Q: The target is a DUF7344 domain-containing protein from Natronoarchaeum: MVGTTTDTAAIAPLAHERRRTVLRRLREYGMPMTLADLADEVVGSENDEPVPELSGEEVTRVAARLHHVDLPKLAEAGFLTYDLQTNVVRLSERGETFDYETIPMAMP
The starting antibody Fv, with chains H: and L: each numbered sequentially, is: VH: EVQLLESGGRLVQPGGSLTLSCAASGFTFSRQYMSWLRQAPGKGLEWVSGIFPYSGSTYYAASVKGRFTISRDNSKNTLYLQMNSLTADDTAVYYCAKGPLGDYGGVWFGYWGQGTLVTVSS VL: DIQMTQSPSTLSASVGDRVNITCRASQSIGNYLAWYQQKPGKAPKFLMYKVSNLDTGVPSRFSGSGSGTEFTLTISSLQPDDFATYYCQHLYSYPFTFGQGTKVEIK

The two are predicted to dock like this:
């Protein structure tokens, strides 16, 4: 469900949760990831299974949102860099160390 | 207890092929980024290849790209390395490894197998 | 490829000594650095990740520091179990290269 795709509350849980999931996956893997790998790993880990046939469409949707919305917002906030030439996502030092799990993501 | 057991290393002629296996237990294999590394006799460590658990995407060191193929079979908890076009430079002890963190594991190689020796005669 | 250069190649020390091993990267790798210990005939043992985060069970006499291009592994008071070869590795970009190793020998 993309309950946050329209006039959702500023603190829509799904949008907020996915950005935290992105940072969590990057921290846990401890290395840079391509957008494609990151999207697959986010969806796969949320479903606890290799990317299934149904996930193909969901993965495409997740990748598109990461590319257009979530990664730019995280980059603007200084948590990661997103290289559009290589599609590589890399945590910044702030992204590695900031304690965002105790602060509402529904922010300015 | 995490266990990684490599097998399949043997003497091979230059230009030959060989498949290594790594049997895994003691953790949720299907959630782990897995890698092969190697160490030539008397030399340092070299990262060879890695594979993501969900995407299945594979990555290789330049020295082996195009010749080696990493793969996994989650139903058998087994990691594989298919090695083709072997040369003397591929002679090494080959290790499989996983990251140290939780069920999702990183590329920081916290657990290593005992290794299996591949010798490519010159 | 990012080159990792360790110094010294060999270090002779006595039990109780403070030991420093340096690892230098050919370009900035941020904090994407790990250290490993290896004894003859054994597989490497992971020590720490992201410069300074010790693996479970690694003695507190081991510590790491540095950022960017220069990193140091420190053993504050060398113990008999610490005579080994130490490797640094970066995980900033593929391929994840290692330093050539530093052998710590008993004086």
């Amino acid at each position: 469900m993309v309950g946050t795709t329209t006039d959702t509350a500023a603190i829509a849980p799904l949008a907020h949760e996915r950005r935290r999931t992105v940072l969590r996956r990057l921290r846990e893997y401890g290395m840079p990831m391509t957008l494609a790998d990151l999207a697959d790993e986010v969806v796969g880990s949320e479903n606890d299974e290799p990317v299934p046939e149904l996930s193909g469409e969901e993965v495409t949707r997740v990748a598109a949102r990461l590319h257009h919305v979530d990664l730019p917002k995280l980059a603007e906030a200084g948590f990661l860099t997103y290289d559009l030439q290589t599609n590589v996502v890399r945590l910044s030092e702030r992204g590695e160390t900031f304690d965002y799990e105790t602060i509402p993501m529904a922010m300015p | 207890e995490v266990q990684l057991l490599e097998s399949g290393g043997r003497l091979v002629q230059p230009g030959g092929s060989l498949t290594l296996s790594c049997a895994a237990s003691g953790f949720t294999f299907s959630r782990q980024y897995m890698s092969w590394l190697r160490q030539a006799p008397g030399k340092g460590l070299e990262w060879v290849s890695g594979i993501f658990p969900y995407s299945g995407s594979t990555y290789y060191a330049a020295s082996v790209k195009g010749r080696f193929t990493i793969s996994r079979d989650n139903s058998k908890n087994t990691l594989y390395l298919q090695m083709n076009s072997l040369t003397a430079d591929d002679t090494a002890v080959y290790y499989c490894a996983k990251g140290p963190l939780g069920d999702y594991g990183g590329v920081w190689f916290g657990y290593w197998g005992q290794g299996t020796l591949v010798t490519v005669s010159s | 490829d990012i080159q990792m250069t360790q110094s010294p190649s060999t270090l002779s020390a006595s039990v109780g000594d403070r030991v420093n091993i340096t690892c230098r990267a050919s370009q900035s790798i941020g904090n994407y650095l790990a250290w490993y210990q290896q004894k003859p005939g054994k597989a490497p043992k992971f020590l720490m990740y992201k410069v300074s985060n010790l693996d479970t069970g690694v003695p507190s006499r081991f510590s790491g520091s540095g950022s960017g291009t220069e990193f140091t592994l420190t053993i504050s008071s060398l113990q008999p179990d610490d005579f080994a070869t130490y490797y640094c590795q970066h995980l900033y970009s593929y391929p994840f290269t290692f330093g050539q190793g530093t052998k710590v020998e008993i004086k």

A: All structures and binding changes here are predictions, not measurements.

Q: Will the target be bound less tightly after H:p.Gly106Asp/L:p.Leu91Met?

A: Yes, far less tightly, the predictions say. L:Met91 in CDR-L3 settles against target Met31, which leucine only grazed. In CDR-H3, however, H:Asp106 finds no steady partner, and H:Val107 loses its backbone hydrogen bond to target Tyr29. Replacing a flexible glycine may distort that loop, though either mutation could be responsible.

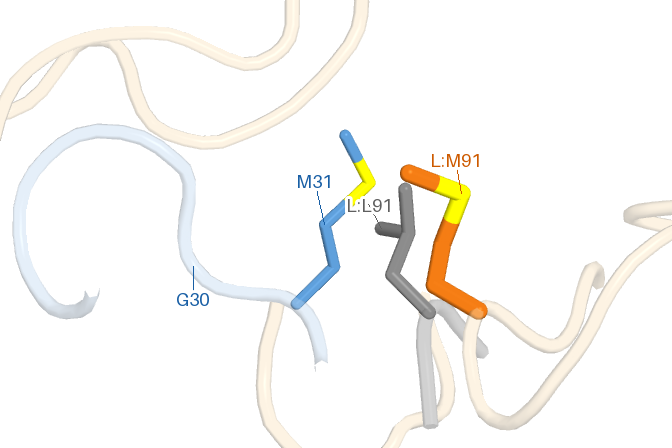
L:p.Leu91Met beside target Gly30 and Met31, with the old side chain gray, the new one orange and the target's residues blue. The close-ups each come from a single predicted structure, whose polar contacts are dashed; some don't hold up in repeat predictions, and the text doesn't count them.

Q: Is H:p.Trp108Lys/L:p.Tyr32Gln worth pursuing?

A: No, predicted binding is much worse. H:Trp108 and L:Tyr32 in CDR-L1 rest on the target's Gly30–Met31–Pro32 loop, and neither replacement keeps steady contact. This largely nonpolar patch probably suits broad rings better than flexible polar chains.

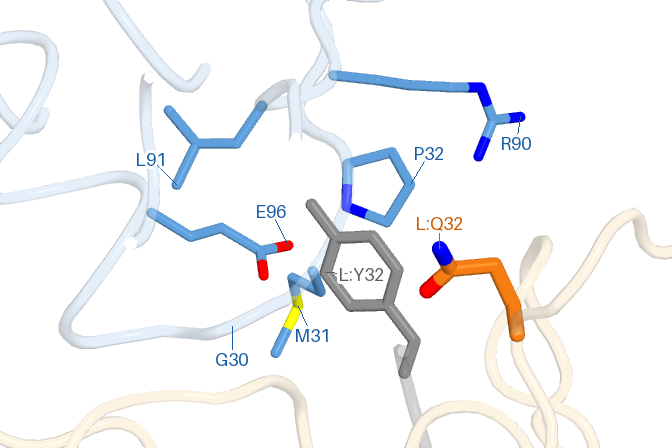
L:p.Tyr32Gln with target Gly30, Met31, Pro32 and Arg90.

Q: Is H:p.Gly106Thr/L:p.Tyr92Arg a tighter or a looser binder than the starting design?

A: Far looser, by prediction. H:Gly106 originally skims target Glu28 and Tyr29, while L:Tyr92 leans on and hydrogen-bonds to target Arg90. The variant cannot be placed reliably, so repulsion between the arginines and strain in CDR-H3 are only guesses.

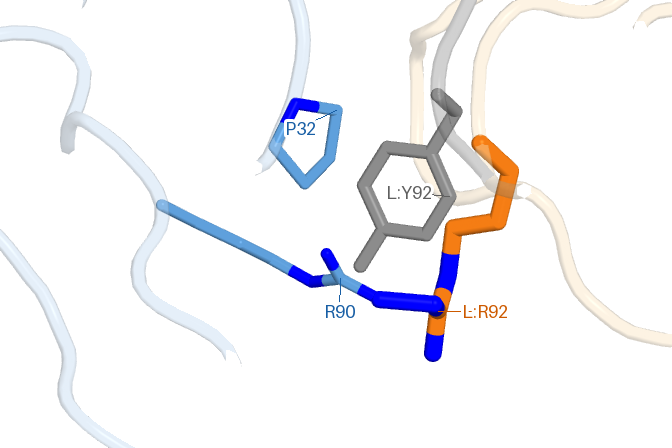
L:p.Tyr92Arg with target Pro32 and Arg90.

Q: Is L:p.Asn53Lys/L:p.Leu91Tyr likely to hurt the interaction?

A: No, it should help, and this becomes the working design. L:Tyr91 lies against target Gly30, which leucine hardly reached, and H:Tyr33 and H:Tyr104 gain contact with target Tyr29. A ring plausibly fits well over glycine's exposed backbone. L:53 in CDR-L2 has no steady contact before or after, but its contribution cannot be separated.

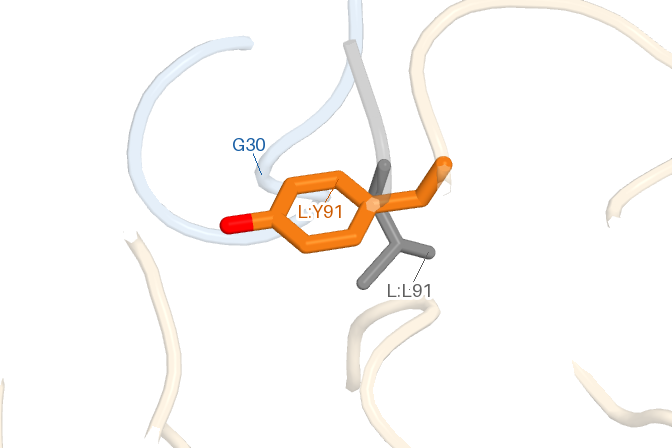
L:p.Leu91Tyr with target Gly30.

Q: How does binding shift, if at all, with H:p.Phe52Thr?

A: Sharply downward in the prediction. H:Phe52 in CDR-H2 nestles among target Tyr29, Met31, Met33, Asp37 and Glu41. Threonine is probably too small to fill that space, although no trustworthy bound arrangement emerges to show it.

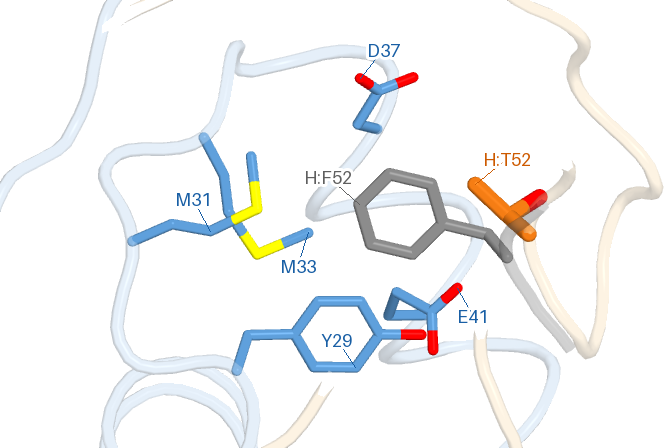
H:p.Phe52Thr with target Tyr29, Met31, Met33, Asp37 and Glu41.

Q: Would H:p.Gln32Asn/H:p.Tyr104Glu be an upgrade?

A: No, a predicted downgrade. H:Tyr104 spreads across target Arg25, Glu28, Tyr29 and Ser45, whereas glutamate holds none of them steadily. It lacks the ring and may be repelled by target Glu28. H:32 in CDR-H1 has no lasting contact in either form.

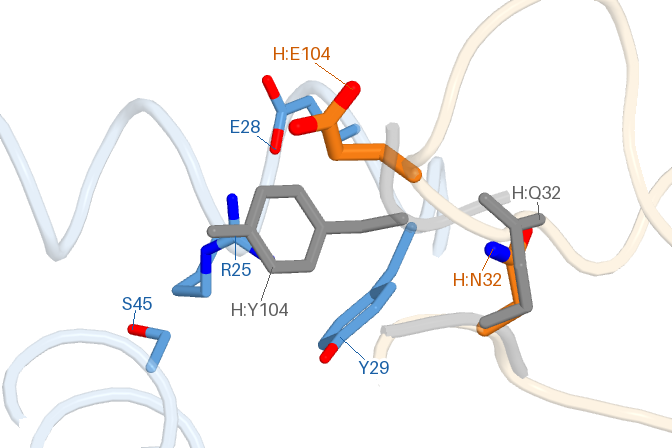
H:p.Tyr104Glu/H:p.Gln32Asn with target Arg25, Glu28, Tyr29 and Ser45.

Q: Does H:p.Arg31Lys/H:p.Gly105Tyr weaken the hold on the target?

A: Yes, it is expected to. H:Arg31 forms a salt bridge with target Asp48, which the shorter lysine only brushes. H:Tyr105 gains contact with target Glu28 and Tyr29, but H:Tyr104 loses target Arg25 and Glu28, so the new ring may be displacing its neighbor.

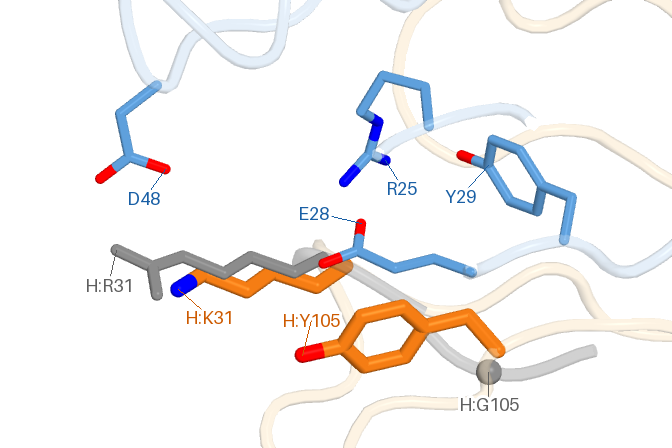
H:p.Gly105Tyr/H:p.Arg31Lys with target Arg25, Glu28, Tyr29 and Asp48.

Q: Is H:p.Gln32Asn worth pursuing by itself?

A: Yes, it is predicted to bind better and joins the working design. Neither amide touches the target steadily, so contacts do not explain the gain. The result does point to H:p.Tyr104Glu as the harmful half of the earlier pair.

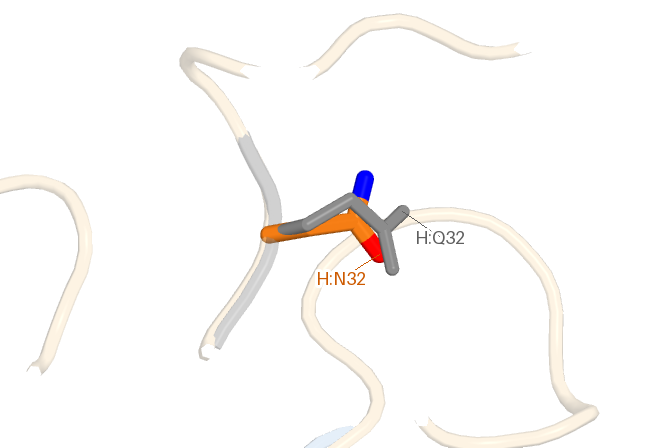
H:p.Gln32Asn, with no target residue close enough to draw.

Q: Relative to the working design, is H:p.Leu101Ser/H:p.Tyr104Glu tighter or looser?

A: Much looser, as modelled. H:101 in CDR-H3 stays marginal, trading a light touch on target Arg27 for one on Glu28 and Tyr29. H:Glu104 merely grazes target Glu28. Nearby residues gain some contacts, apparently too little to replace the tyrosine's broad footprint.

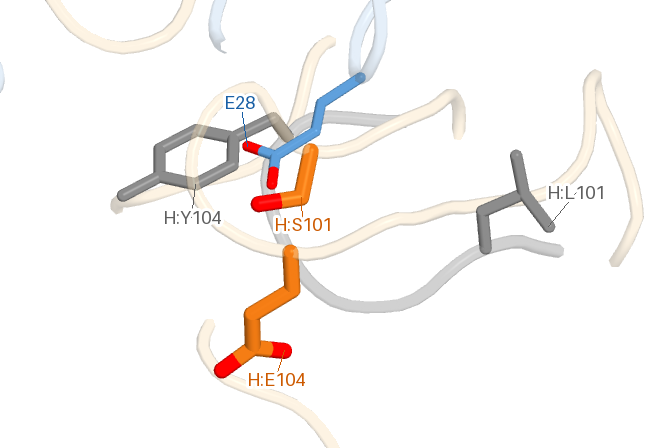
H:p.Tyr104Glu/H:p.Leu101Ser with target Glu28, the old binder overlaid on the new pose.

Q: Is H:p.Tyr104Glu/H:p.Gly105Ser likely to hurt?

A: Yes, it likely hurts badly. The tyrosine's contacts vanish, and H:Ser105 loses even glycine's faint touch on target Glu28 and Tyr29. This fits a need for a ring at H:104, though serine may add to the damage.

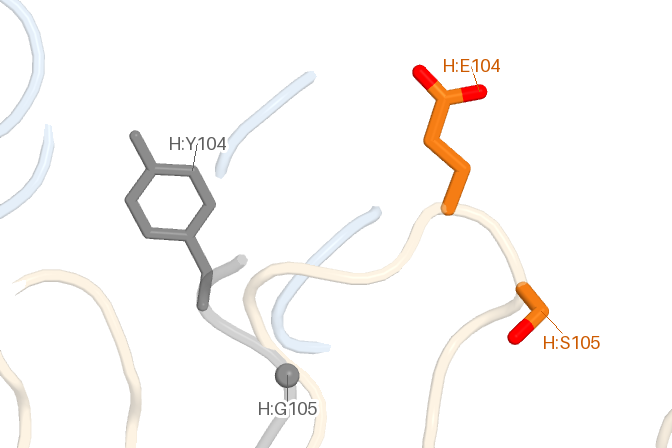
H:p.Tyr104Glu/H:p.Gly105Ser, the old binder overlaid on the new pose, with no target residue close enough to draw.

Q: Which way does H:p.Ser57Thr/H:p.Tyr59Arg move binding?

A: Downward, by prediction. Both original CDR-H2 residues hydrogen-bond to Asp37 on a target helix. H:Thr57 switches to target Asp40, and H:Arg59 forms a salt bridge with Asp37. However, H:Arg31 loses its bridge to target Asp48 and H:Pro53 leaves target Glu41, suggesting that the new pairing comes at the cost of the surrounding fit.

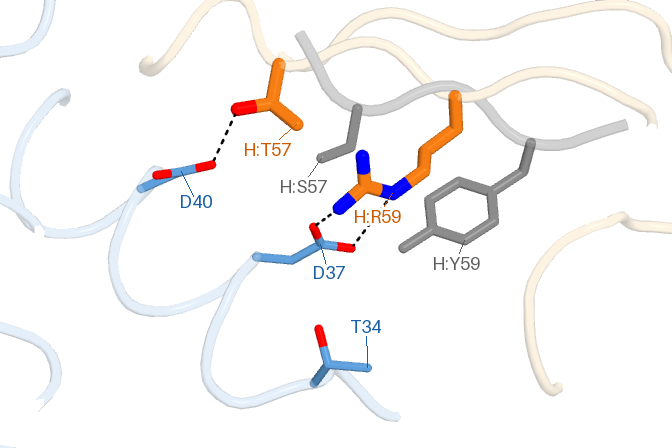
H:p.Ser57Thr/H:p.Tyr59Arg with target Thr34, Asp37 and Asp40.

Q: Suppose someone swaps in H:p.Asp103Thr. Is that an upgrade?

A: No, a large computed downgrade. H:Asp103 only skims target Glu28, and threonine makes no steady contact. So small a change at the interface does not explain the loss; aspartate may help shape CDR-H3.

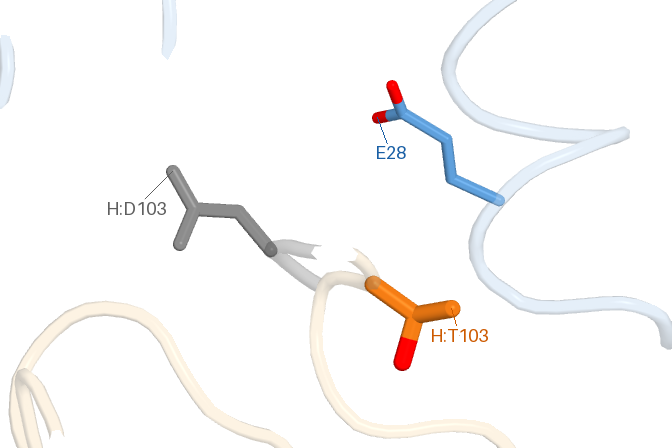
H:p.Asp103Thr with target Glu28.

Q: Will binding be less tight after L:p.Gly30Asp/L:p.Tyr92Ile?

A: No, tighter in the prediction, and both mutations enter the working design. L:Asp30 in CDR-L1 forms a salt bridge with Arg90 on a target strand, where glycine had no steady contact. L:Ile92 gives up tyrosine's hydrogen bond and packing on that arginine, while H:Val107 gains a backbone bond to target Tyr29. The charge pair may drive the gain, but neither mutation is tested alone.

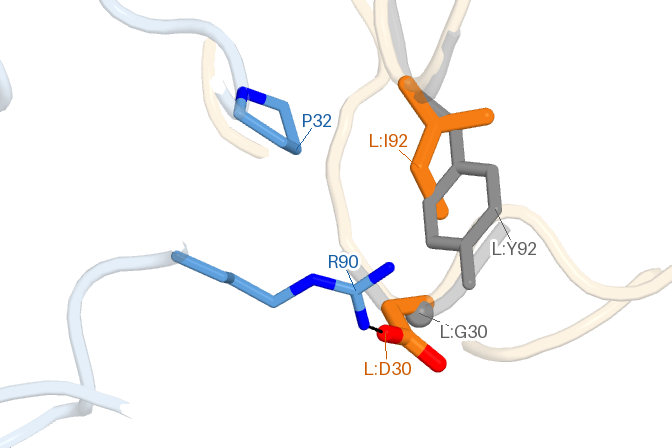
L:p.Tyr92Ile/L:p.Gly30Asp with target Pro32 and Arg90.

Q: Is H:p.Tyr59His/L:p.Asp30Asn worth taking further?

A: No, it is expected to bind worse. Histidine keeps tyrosine's hydrogen bond and packing with target Asp37, but neutral L:Asn30 gives up the salt bridge to target Arg90. That supports a role for the charge, although heavy-chain bonds to target Asp48 also disappear, so histidine may share responsibility.

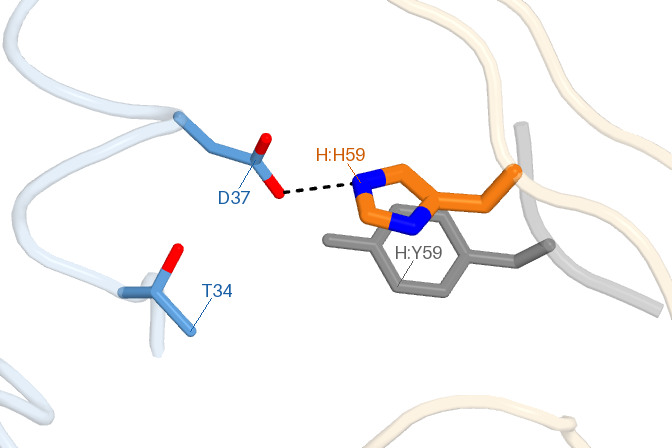
H:p.Tyr59His with target Thr34 and Asp37.

Q: Does H:p.Tyr54His give a tighter or a looser binder?

A: A looser one, as computed. H:Tyr54 in CDR-H2 lies along target Glu41, Gly44, Ser45, Asp48 and Glu49. Histidine keeps most of this and bonds to the backbone of target Glu49, but loses packing there and the hydrogen bond to Asp48. Tyrosine's longer reach and hydroxyl seem to matter.

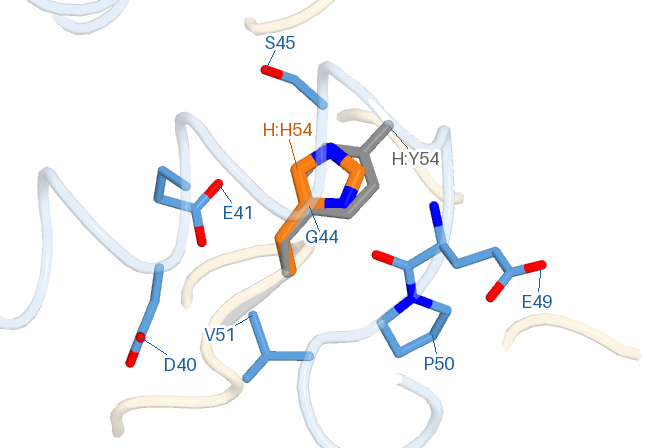
H:p.Tyr54His with target Glu41, Gly44, Ser45, Glu49 and Val51.

Q: Would H:p.Tyr54Asp/H:p.Tyr104Phe harm the interaction?

A: Yes, it likely does great harm. H:Asp54 gains a salt bridge to target Arg25, but sits near like-charged target Glu41 and loses much of tyrosine's footprint. H:Phe104 retains only target Glu28, hinting that the hydroxyl helps seat that ring. Either change could contribute.

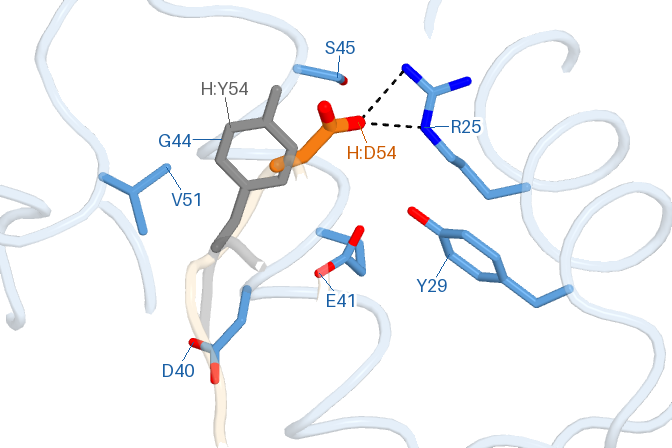
H:p.Tyr54Asp with target Arg25, Glu41, Gly44 and Ser45.

Q: Which design is best overall?

A: The one carrying H:p.Gln32Asn/L:p.Gly30Asp/L:p.Asn53Lys/L:p.Leu91Tyr/L:p.Tyr92Ile. It is predicted to bind far better than the start, with a confidently modelled interface. Its sequence is: VH: EVQLLESGGRLVQPGGSLTLSCAASGFTFSRNYMSWLRQAPGKGLEWVSGIFPYSGSTYYAASVKGRFTISRDNSKNTLYLQMNSLTADDTAVYYCAKGPLGDYGGVWFGYWGQGTLVTVSS VL: DIQMTQSPSTLSASVGDRVNITCRASQSIDNYLAWYQQKPGKAPKFLMYKVSKLDTGVPSRFSGSGSGTEFTLTISSLQPDDFATYYCQHYISYPFTFGQGTKVEIK

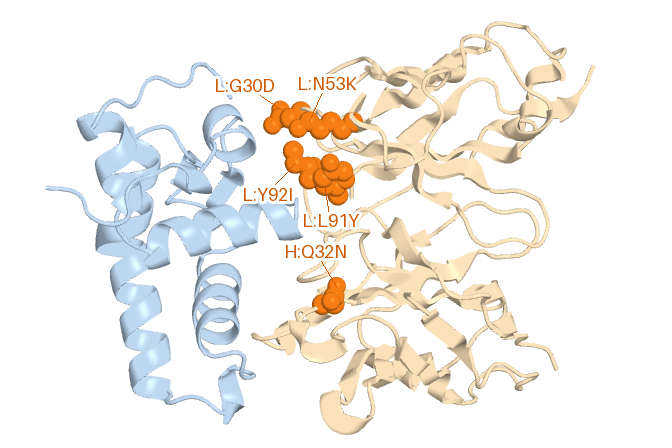
The whole final complex, with the target pale blue, the binder pale orange and side chains that differ from the start as orange spheres.

Q: What does this target want from a binder?

A: The predictions favor an aromatic core: H:Phe52 among target Tyr29, Met31 and Met33, H:Tyr54 along the acidic stretch from target Glu41 to Glu49, and H:Tyr104 across target Arg25, Glu28 and Tyr29. They also favor rings at H:108, L:32 and L:91 over the target's Gly30–Pro32 loop, though that evidence comes from paired mutations.

Around this core, the favored design matches charges, pairing H:Arg31 with target Asp48, L:Asp30 with target Arg90 and L:Lys50 with target Glu96. H:Ser57 and H:Tyr59 offer hydroxyls to target Asp37. Away from direct contact, asparagine is preferred at H:32 and aspartate at H:103.

The predictions argue against shrinking the core rings or placing acids at H:54 and H:104, and suggest caution in replacing the glycines at H:105 and H:106. A new salt bridge is no guarantee of better predicted binding when the packing around it is lost.